# Mutating a minibinder against a helix-turn-helix domain

A glutamine in a loop, just ahead of a helix, was the landmark of this binding site on a helix-turn-helix domain protein from Pseudanabaena sp. PCC 7367. The helix beyond it presented small side chains first, then a nonpolar patch of methionine and valine.

Target sequence: MISGPQSRAARGLLGISQMELAKAAGVSERAIVKFEAGKKKTQASTKMVIRMALESMGVEFIGDRGLQLKAGSDPESSP

Starting minibinder, 69 residues: MTNEEFFERVMRATGADRARARFYRYLFRTMLRPYRGLPVAEIRRLFLEIVLNDVANPEEPDPAPEFAQ

Modelled complex:
């Protein structure tokens, strides 16, 4: 299941805020903030929707700790 | 059994209120669509395990306002 540090790293790869992730995942921004801060246990349902939102935006979770942008998603293109 | 009958049975068995049931329906539907070729039986099993884990950990998931009631 996704961890707080993984969520933070994935947001960095995508260049999105906690609010933007919250909207995509269908949870409150407070839920994202608490999850990434590690102050309370986060329910499995919350972790799953966060993971699926990040995956839908192009993050791929590799093994336990790996992250990368999805194949065929290439935001690095510059003119 | 249809996915809707399965979902309703899980909600009834776990005592989810309306707001939580809406959030779980969103979760389940999301798992069914983009979850790459997994058999439906495996998706159902994963969904049930998630809901049961939530029951064992009573912290509220804090869903977005449109799921809260």
């Amino acid at each position: 299941m996704i961890s707080g540090p993984q969520s933070r790293a994935a947001r960095g790869l995508l260049g999105i805020s906690q609010m933007e992730l919250a909207k995509a995942a269908g949870v409150s921004e407070r839920a994202i903030v608490k999850f990434e801060a590690g102050k309370k246990k986060t329910q499995a349902s919350t972790k799953m929707v966060i993971r699926m939102a990040l995956e839908s935006m192009g993050v791929e979770f590799i093994g336990d700790r790996g992250l990368q942008l999805k194949a065929g998603s290439d935001p690095e293109s510059s003119p | 059994m249809t996915n809707e009958e399965f979902f309703e049975r899980v909600m009834r068995a776990t005592g989810a209120d309306r707001a939580r049931a809406r959030f779980y329906r969103y979760l389940f539907r999301t798992m069914l669509r983009p979850y790459r070729g997994l058999p439906v039986a495996e998706i159902r099993r994963l969904f049930l395990e998630i809901v049961l884990n939530d029951v064992a950990n009573p912290e509220e998931p804090d869903p977005a306002p449109e799921f809260a009631q």

That glutamine, target Gln43, met binder Arg20, Asp54 and Asn57. The binder's second helix lay across target Ser45, Met48, Val49 and Met52, its third helix covered Ala44 and Ser45, and its closing loop ran along Gly26 to Ser28. All structures and outcomes here were computed, and none was tested experimentally. Each candidate was made from, and compared with, the best design so far, called the parent.

## Proline 63 to phenylalanine

Mutating proline 63 to phenylalanine was predicted to improve binding. Both versions of this loop residue only grazed target Gly26, Val27 and Ser28. However, neighbouring binder Asp62 gained packing and a hydrogen bond with target Thr46, while binder Tyr35 lost contact with Met52. Removing proline's backbone constraint may have let the loop settle differently. This candidate became the parent.

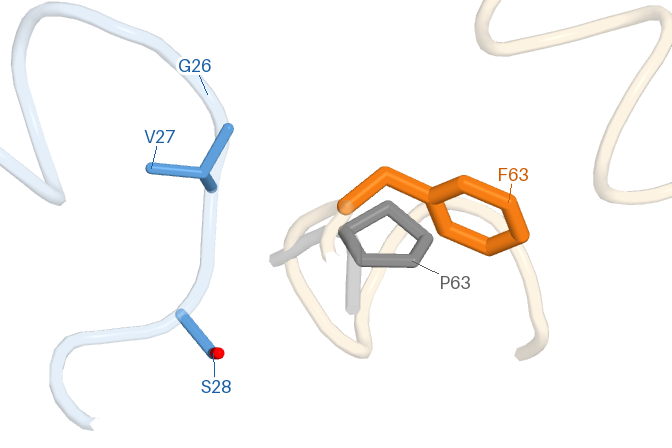
Proline 63 to phenylalanine, with the old side chain in gray, the new one in orange, and target Gly26, Val27 and Ser28 in blue. Here and below, any dashes link polar atoms that lie close in one sampled model; the text follows the consensus of the predictions, so the two can differ.

## Isoleucine 50 to valine

Changing isoleucine 50 to valine left predicted binding about the same. From the third helix, isoleucine had rested against target Ala44, Ser45 and Met48. Valine, one carbon smaller, no longer reached Met48, which suggested that this contact was dispensable. The parent was kept.

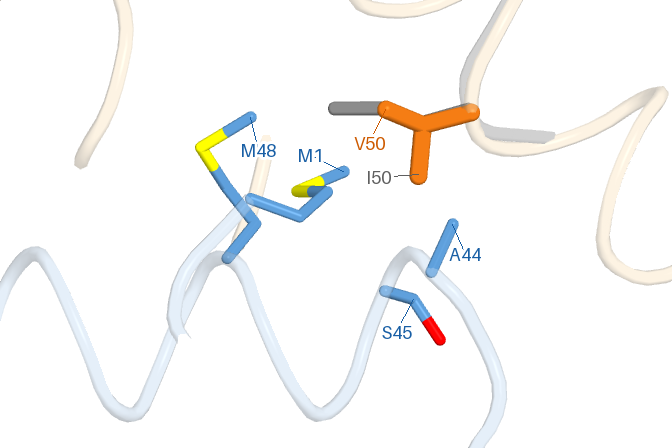
Isoleucine 50 to valine, beside target Ala44, Ser45 and Met48.

## Aspartate 54 to histidine

The mutation of aspartate 54 to histidine brought a large predicted loss. This third-helix aspartate had contacted target Gln43 and hydrogen-bonded to the backbone of Ala44 and Ser45 and to the Ser45 side chain. A small carboxylate suits the start of a helix, where backbone NH groups need partners, and a bulkier ring probably could not take its place. The candidate could not be placed reliably on the target and was dropped.

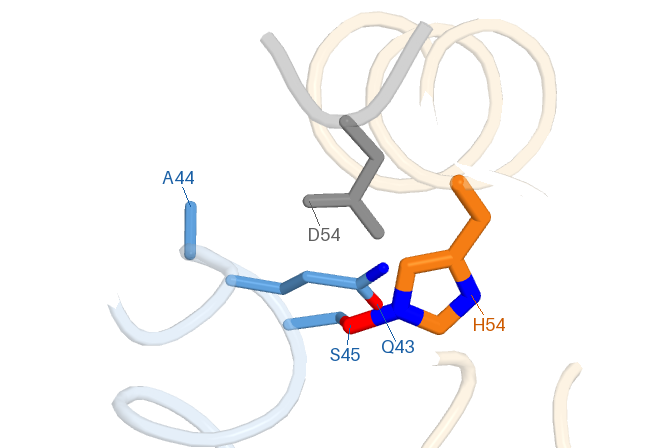
Aspartate 54 to histidine, with target Gln43, Ala44 and Ser45.

## Glutamate 60 to tyrosine

The candidate carrying glutamate 60 to tyrosine was predicted to bind more weakly. The loop glutamate had only brushed target Lys40, and tyrosine found no lasting partner. Nearby binder residues rearranged around target Gln43, while binder Asn53 left Ala44 and binder Asp62 lost its hydrogen bond to Thr46. The cost may therefore have come indirectly, through loop shape. Glu60 stayed.

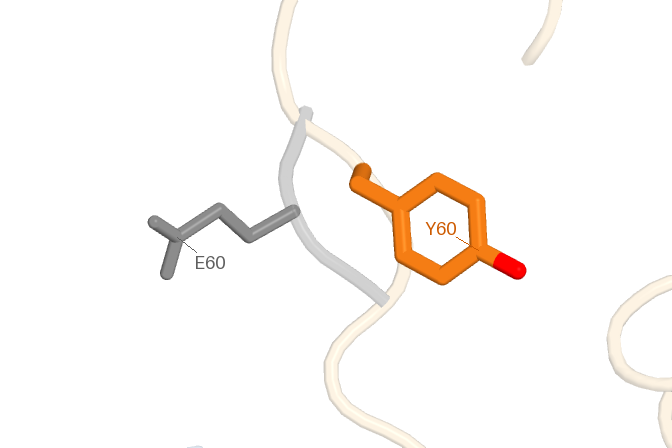
Glutamate 60 to tyrosine, with no target residue near enough to be drawn.

## Alanine 64 to phenylalanine

Mutating alanine 64 to phenylalanine was predicted to impair binding severely. Alanine had nestled against target Gly26 and Val27, with a hydrogen bond between its backbone and that of Gly26. Phenylalanine kept only the Val27 contact, and binder Asp62 parted from target Thr46. The ring probably held the loop too far away for the backbones to pair, and the mutation was discarded.

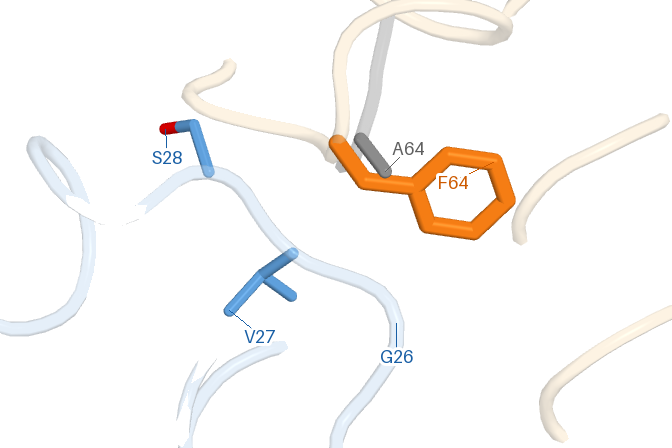
Alanine 64 to phenylalanine, next to target Gly26, Val27 and Ser28.

## Isoleucine 50 to lysine

Changing isoleucine 50 to lysine gave a predicted loss. Lysine touched target Met1 and Ala44 but gave up Ser45 and Met48. Since valine had shed Met48 harmlessly, the likelier causes were the missing Ser45 contact or the arrival of a charge in a largely nonpolar spot. The parent was unchanged.

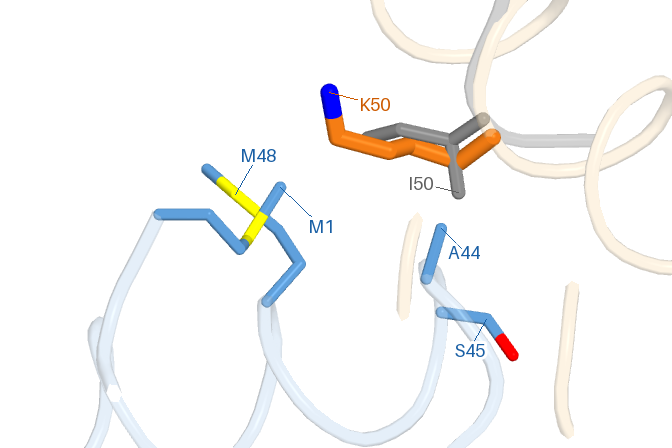
Isoleucine 50 to lysine, among target Met1, Ala44, Ser45 and Met48.

## Glutamate 59 to glutamine and aspartate 62 to glutamate

A candidate combining glutamate 59 to glutamine with aspartate 62 to glutamate was predicted to bind more tightly. In the binder loop, Gln59 stayed against target Gln43 and added a hydrogen bond to the Lys41 backbone. Glu62 preserved the aspartate's contacts with target Ser28, Ala31 and Thr46, and also reached Thr42 and Gln43, bonding to the latter's backbone.

An amide can donate a hydrogen bond where a carboxylate cannot, and glutamate reaches one carbon farther than aspartate. Either change could have helped, and both passed into the new parent.

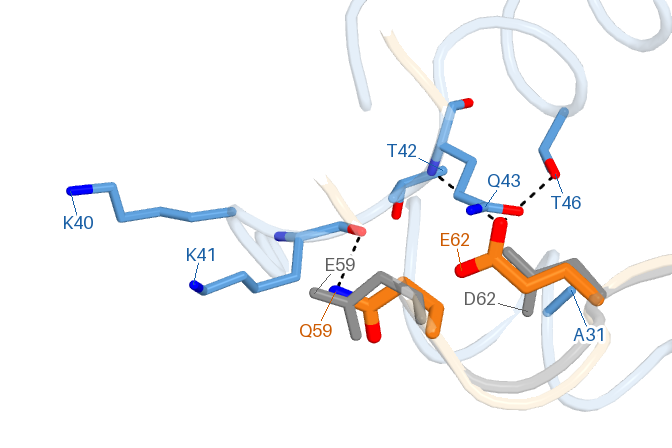
Aspartate 62 to glutamate and glutamate 59 to glutamine, with target Ala31, Lys41, Thr42, Gln43 and Thr46.

## Asparagine 57 to tyrosine and glutamate 62 to glutamine

Together, asparagine 57 to tyrosine and glutamate 62 to glutamine made little difference to predicted binding. Loop residue 57 bonded to target Gln43 through its own backbone, which tyrosine could also do. Gln62 kept most of the glutamate's contacts, losing target Thr42 but bonding to the Lys41 backbone as binder Gln59 let go of it. Binder Tyr26 also gained a bond to the backbone of target Ala24. The exchanges apparently balanced, and neither mutation was retained.

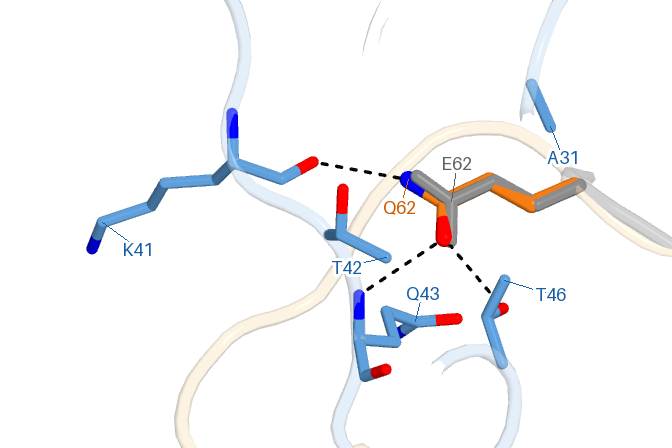
Glutamate 62 to glutamine, near target Ala31, Lys41, Thr42, Gln43 and Thr46.

## Tyrosine 26 to arginine and phenylalanine 63 to methionine

Pairing tyrosine 26 to arginine with phenylalanine 63 to methionine produced a large predicted loss. On the second helix, tyrosine had covered target Ala25, Gly26 and Val49 and bonded to the Ala25 backbone. Arginine offered only a bond to the Ala24 backbone, while Met63, like phenylalanine, hardly met the target. Losing the tyrosine's packing was a plausible cause, but the two effects could not be separated. The pair was dropped.

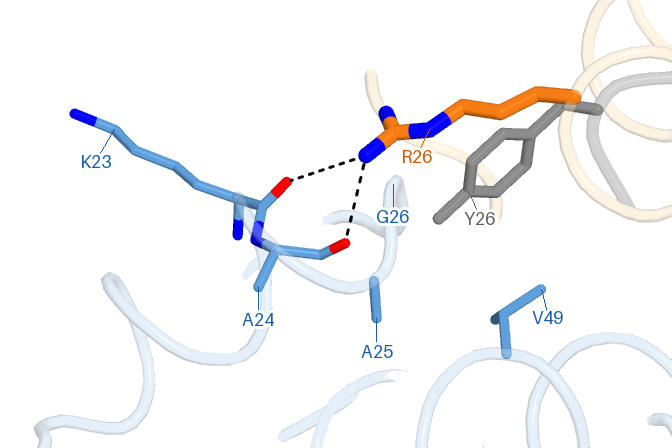
Tyrosine 26 to arginine, beside target Ala24, Ala25, Gly26 and Val49.

## Proline 34 to glutamine

Mutating proline 34 to glutamine yielded a predicted gain. Proline, late in the second helix, had made no consistent contact. Glutamine lay against target Met52 and hydrogen-bonded to its backbone and to Glu55, and binder Tyr35 also gained a bond to Glu55. The benefit may have come from these bonds, from relieving the helix of a proline, or from both. This candidate became the parent.

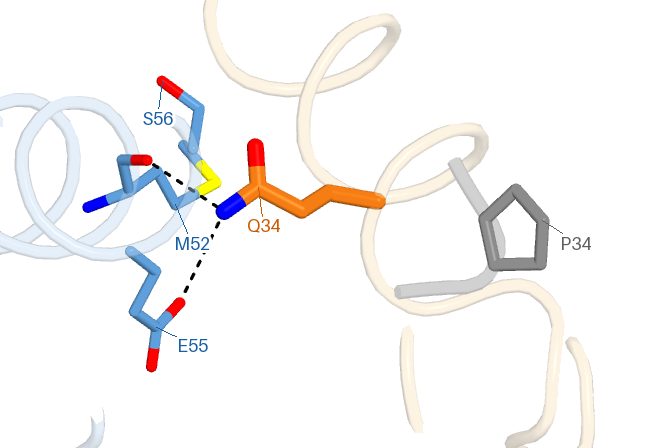
Proline 34 to glutamine, with the old binder laid onto the new pose near target Met52, Glu55 and Ser56.

## Leucine 27 to aspartate

With leucine 27 mutated to aspartate, the binder was predicted to bind far more weakly. Leucine had projected from the second helix onto target Ser45, Met48 and Val49, whereas the candidate had no dependable bound arrangement. Burying a carboxylate against methionine and valine strips away its water with little in return, which probably explained the loss. Leu27 was kept.

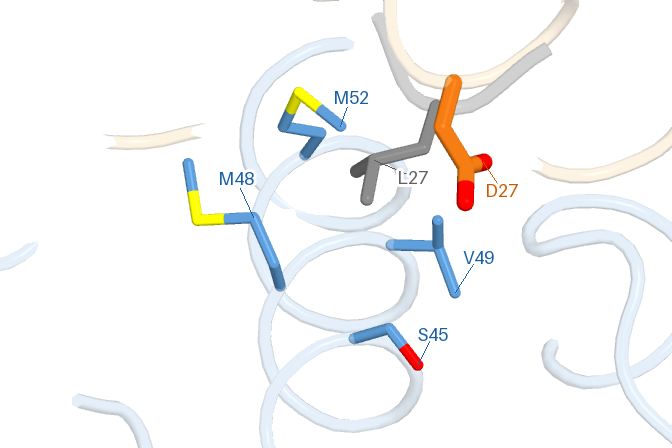
Leucine 27 to aspartate, laid onto the parent's pose beside target Ser45, Met48, Val49 and Met52.

## Phenylalanine 63 to isoleucine

Changing phenylalanine 63 to isoleucine was predicted to impair binding greatly. Both residues merely skimmed target Gly26, Val27 and Ser28, so their own contacts did not explain the result. Next door, however, binder Glu62 lost its hold on target Thr42 and Gln43. Isoleucine branches close to the backbone and may have shifted the loop that positioned this neighbour. The candidate was set aside.

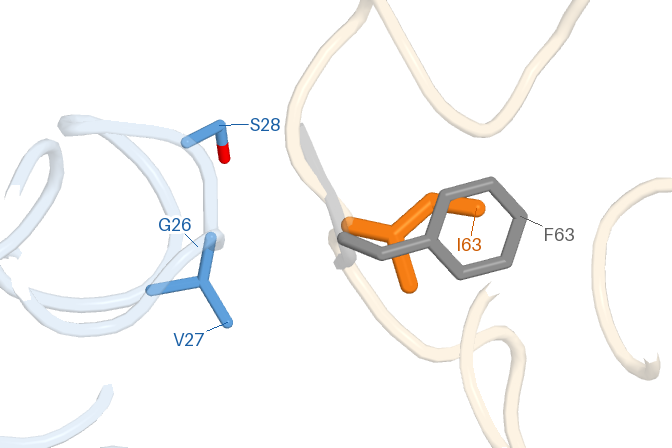
Phenylalanine 63 to isoleucine, with target Gly26, Val27 and Ser28.

## Phenylalanine 23 to leucine and tyrosine 24 to asparagine

The double mutation of phenylalanine 23 to leucine and tyrosine 24 to asparagine caused a large predicted loss. Phe23, on the second helix, had pressed against target Ser45 and Val49, but leucine scarcely reached Ser45. Residue 24 was marginal to the interface in either form. Binder Asp54 and Glu62 also lost hydrogen bonds with target Gln43. The smaller leucine may have left a gap, although a contribution from Asn24 could not be excluded. Neither was carried forward.

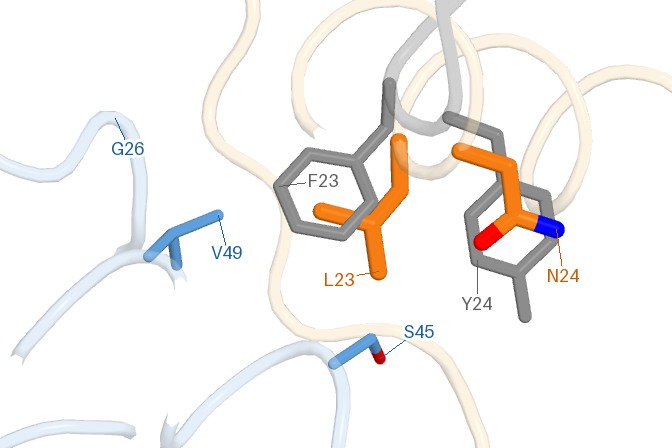
Phenylalanine 23 to leucine and tyrosine 24 to asparagine, near target Gly26, Ser45 and Val49.

## Phenylalanine 23 to tyrosine

Mutating phenylalanine 23 to tyrosine was predicted to be roughly neutral. The ring stayed on target Ser45, and the residue gained hydrogen bonds to that serine and the Thr46 backbone. Against this, its Val49 contact disappeared, as did some packing by binder Leu27, Asn57 and Gln59. The new bonds seemed only to repay the lost packing, and the parent stood.

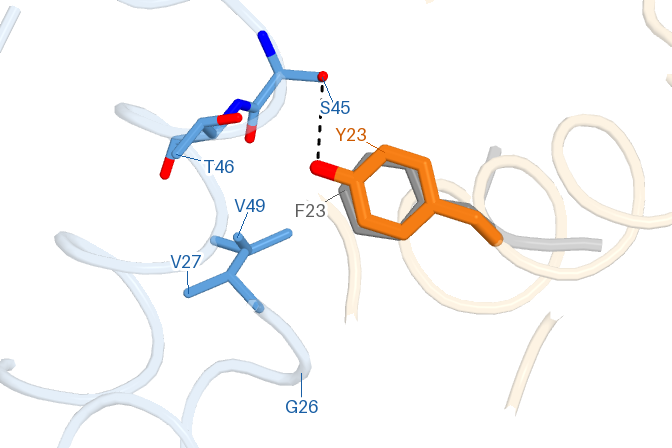
Phenylalanine 23 to tyrosine, among target Val27, Ser45, Thr46 and Val49.

## Glutamine 34 to leucine and glutamine 59 to asparagine

A candidate with glutamine 34 to leucine and glutamine 59 to asparagine was predicted to bind about as well as the parent. Leu34 lay against target Met52 and Glu55 without hydrogen bonds, while Asn59 reproduced the contacts with Lys41 and Gln43. This suggested that the hydrogen bonds of Gln34 were not essential, and that another helix-friendly residue could serve. The parent was retained.

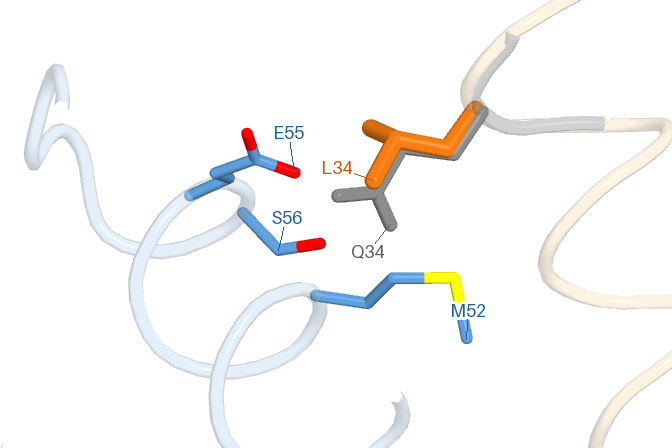
Glutamine 34 to leucine, beside target Met52, Glu55 and Ser56.

## Isoleucine 50 to phenylalanine

Changing isoleucine 50 to phenylalanine led to a large predicted loss. The ring touched target Ala44 and Met48 but not Ser45, and binder Asn57 and Glu62 lost packing against Lys41 and Gln43, respectively. Like lysine, and unlike valine, phenylalanine had given up Ser45, so the space appeared to suit a compact, branched side chain. Ile50 remained.

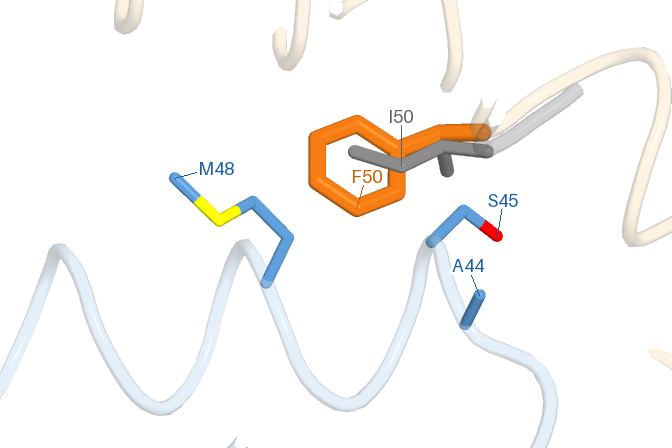
Isoleucine 50 to phenylalanine, with target Ala44, Ser45 and Met48.

## Leucine 46 to phenylalanine and aspartate 54 to leucine

Combining leucine 46 to phenylalanine with aspartate 54 to leucine was predicted to weaken binding sharply. No trustworthy complex emerged for this third-helix pair. Leu46 had been only in glancing contact with target Met48, whereas Asp54 had made side-chain hydrogen bonds at Ala44 and Ser45 that leucine cannot form. The earlier histidine result pointed to position 54, without clearing Phe46. Both mutations were discarded.

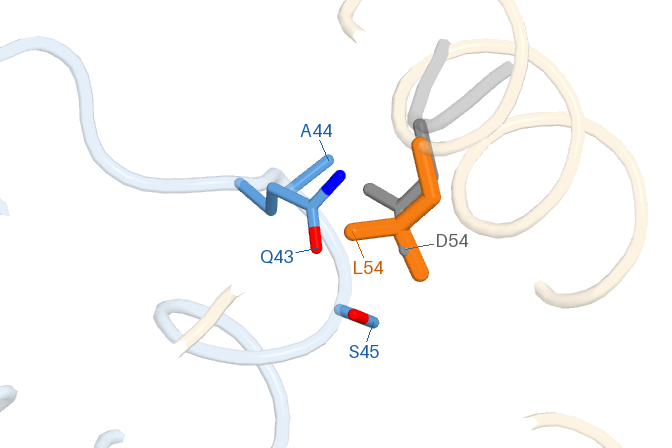
Aspartate 54 to leucine, laid onto the parent's pose next to target Gln43, Ala44 and Ser45.

## Asparagine 53 to leucine

Mutating asparagine 53 to leucine left predicted binding essentially unchanged. Leucine, on the third helix, settled against target Ala44, which asparagine had only brushed. Such a small added contact probably buried too little surface to matter, and the mutation was not adopted.

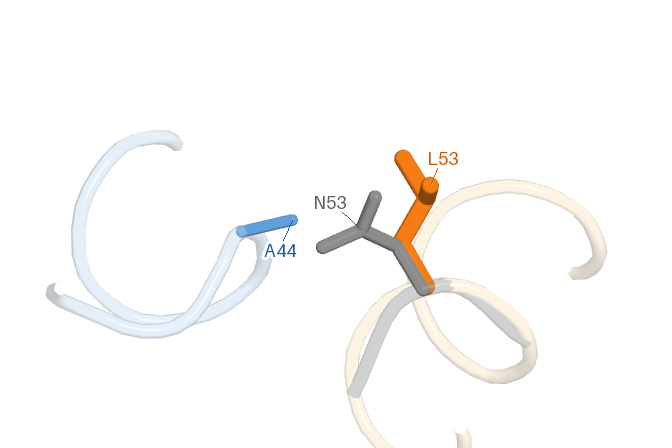
Asparagine 53 to leucine, beside target Ala44.

## The final design and what the target favored

The best design carried proline 34 to glutamine, glutamate 59 to glutamine, aspartate 62 to glutamate and proline 63 to phenylalanine. It was predicted to bind far more tightly than the starting design, with a confidently modelled interface.

Final sequence: MTNEEFFERVMRATGADRARARFYRYLFRTMLRQYRGLPVAEIRRLFLEIVLNDVANPQEPEFAPEFAQ

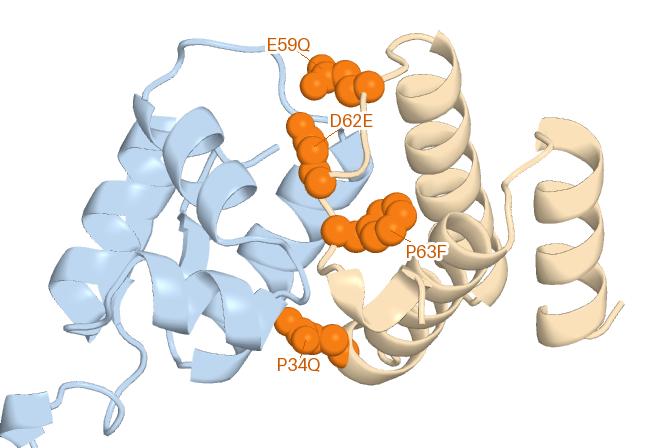
The whole final complex, with the target in pale blue, the binder in pale orange and the side chains that differ from the start as orange spheres.

On the binder's helices, the predictions favored a polar anchor beside well-fitted nonpolar packing. Asp54 supplied the anchor, a short carboxylate at target Ala44 and Ser45. Packing along Ser45, Met48 and Val49 came from leucine at binder position 27, isoleucine or valine at 50, and an aromatic ring at 23, with Tyr26 alongside, although both rings were removed only in double mutations. Near target Met52 and Glu55, glutamine was preferred to proline at position 34, and leucine appeared to be tolerated.

In the binder loop, the predictions favored an amide at 59 together with a side chain of glutamate's length at 62, both reaching the target backbone around Gln43. They also favored a small residue at 64 and phenylalanine at 63, despite its slight direct contact. The changes to avoid were replacing Asp54, placing charge at 27 or 50, adding a bulky ring at 50 or 64, and disturbing the loop with tyrosine at 60 or isoleucine at 63.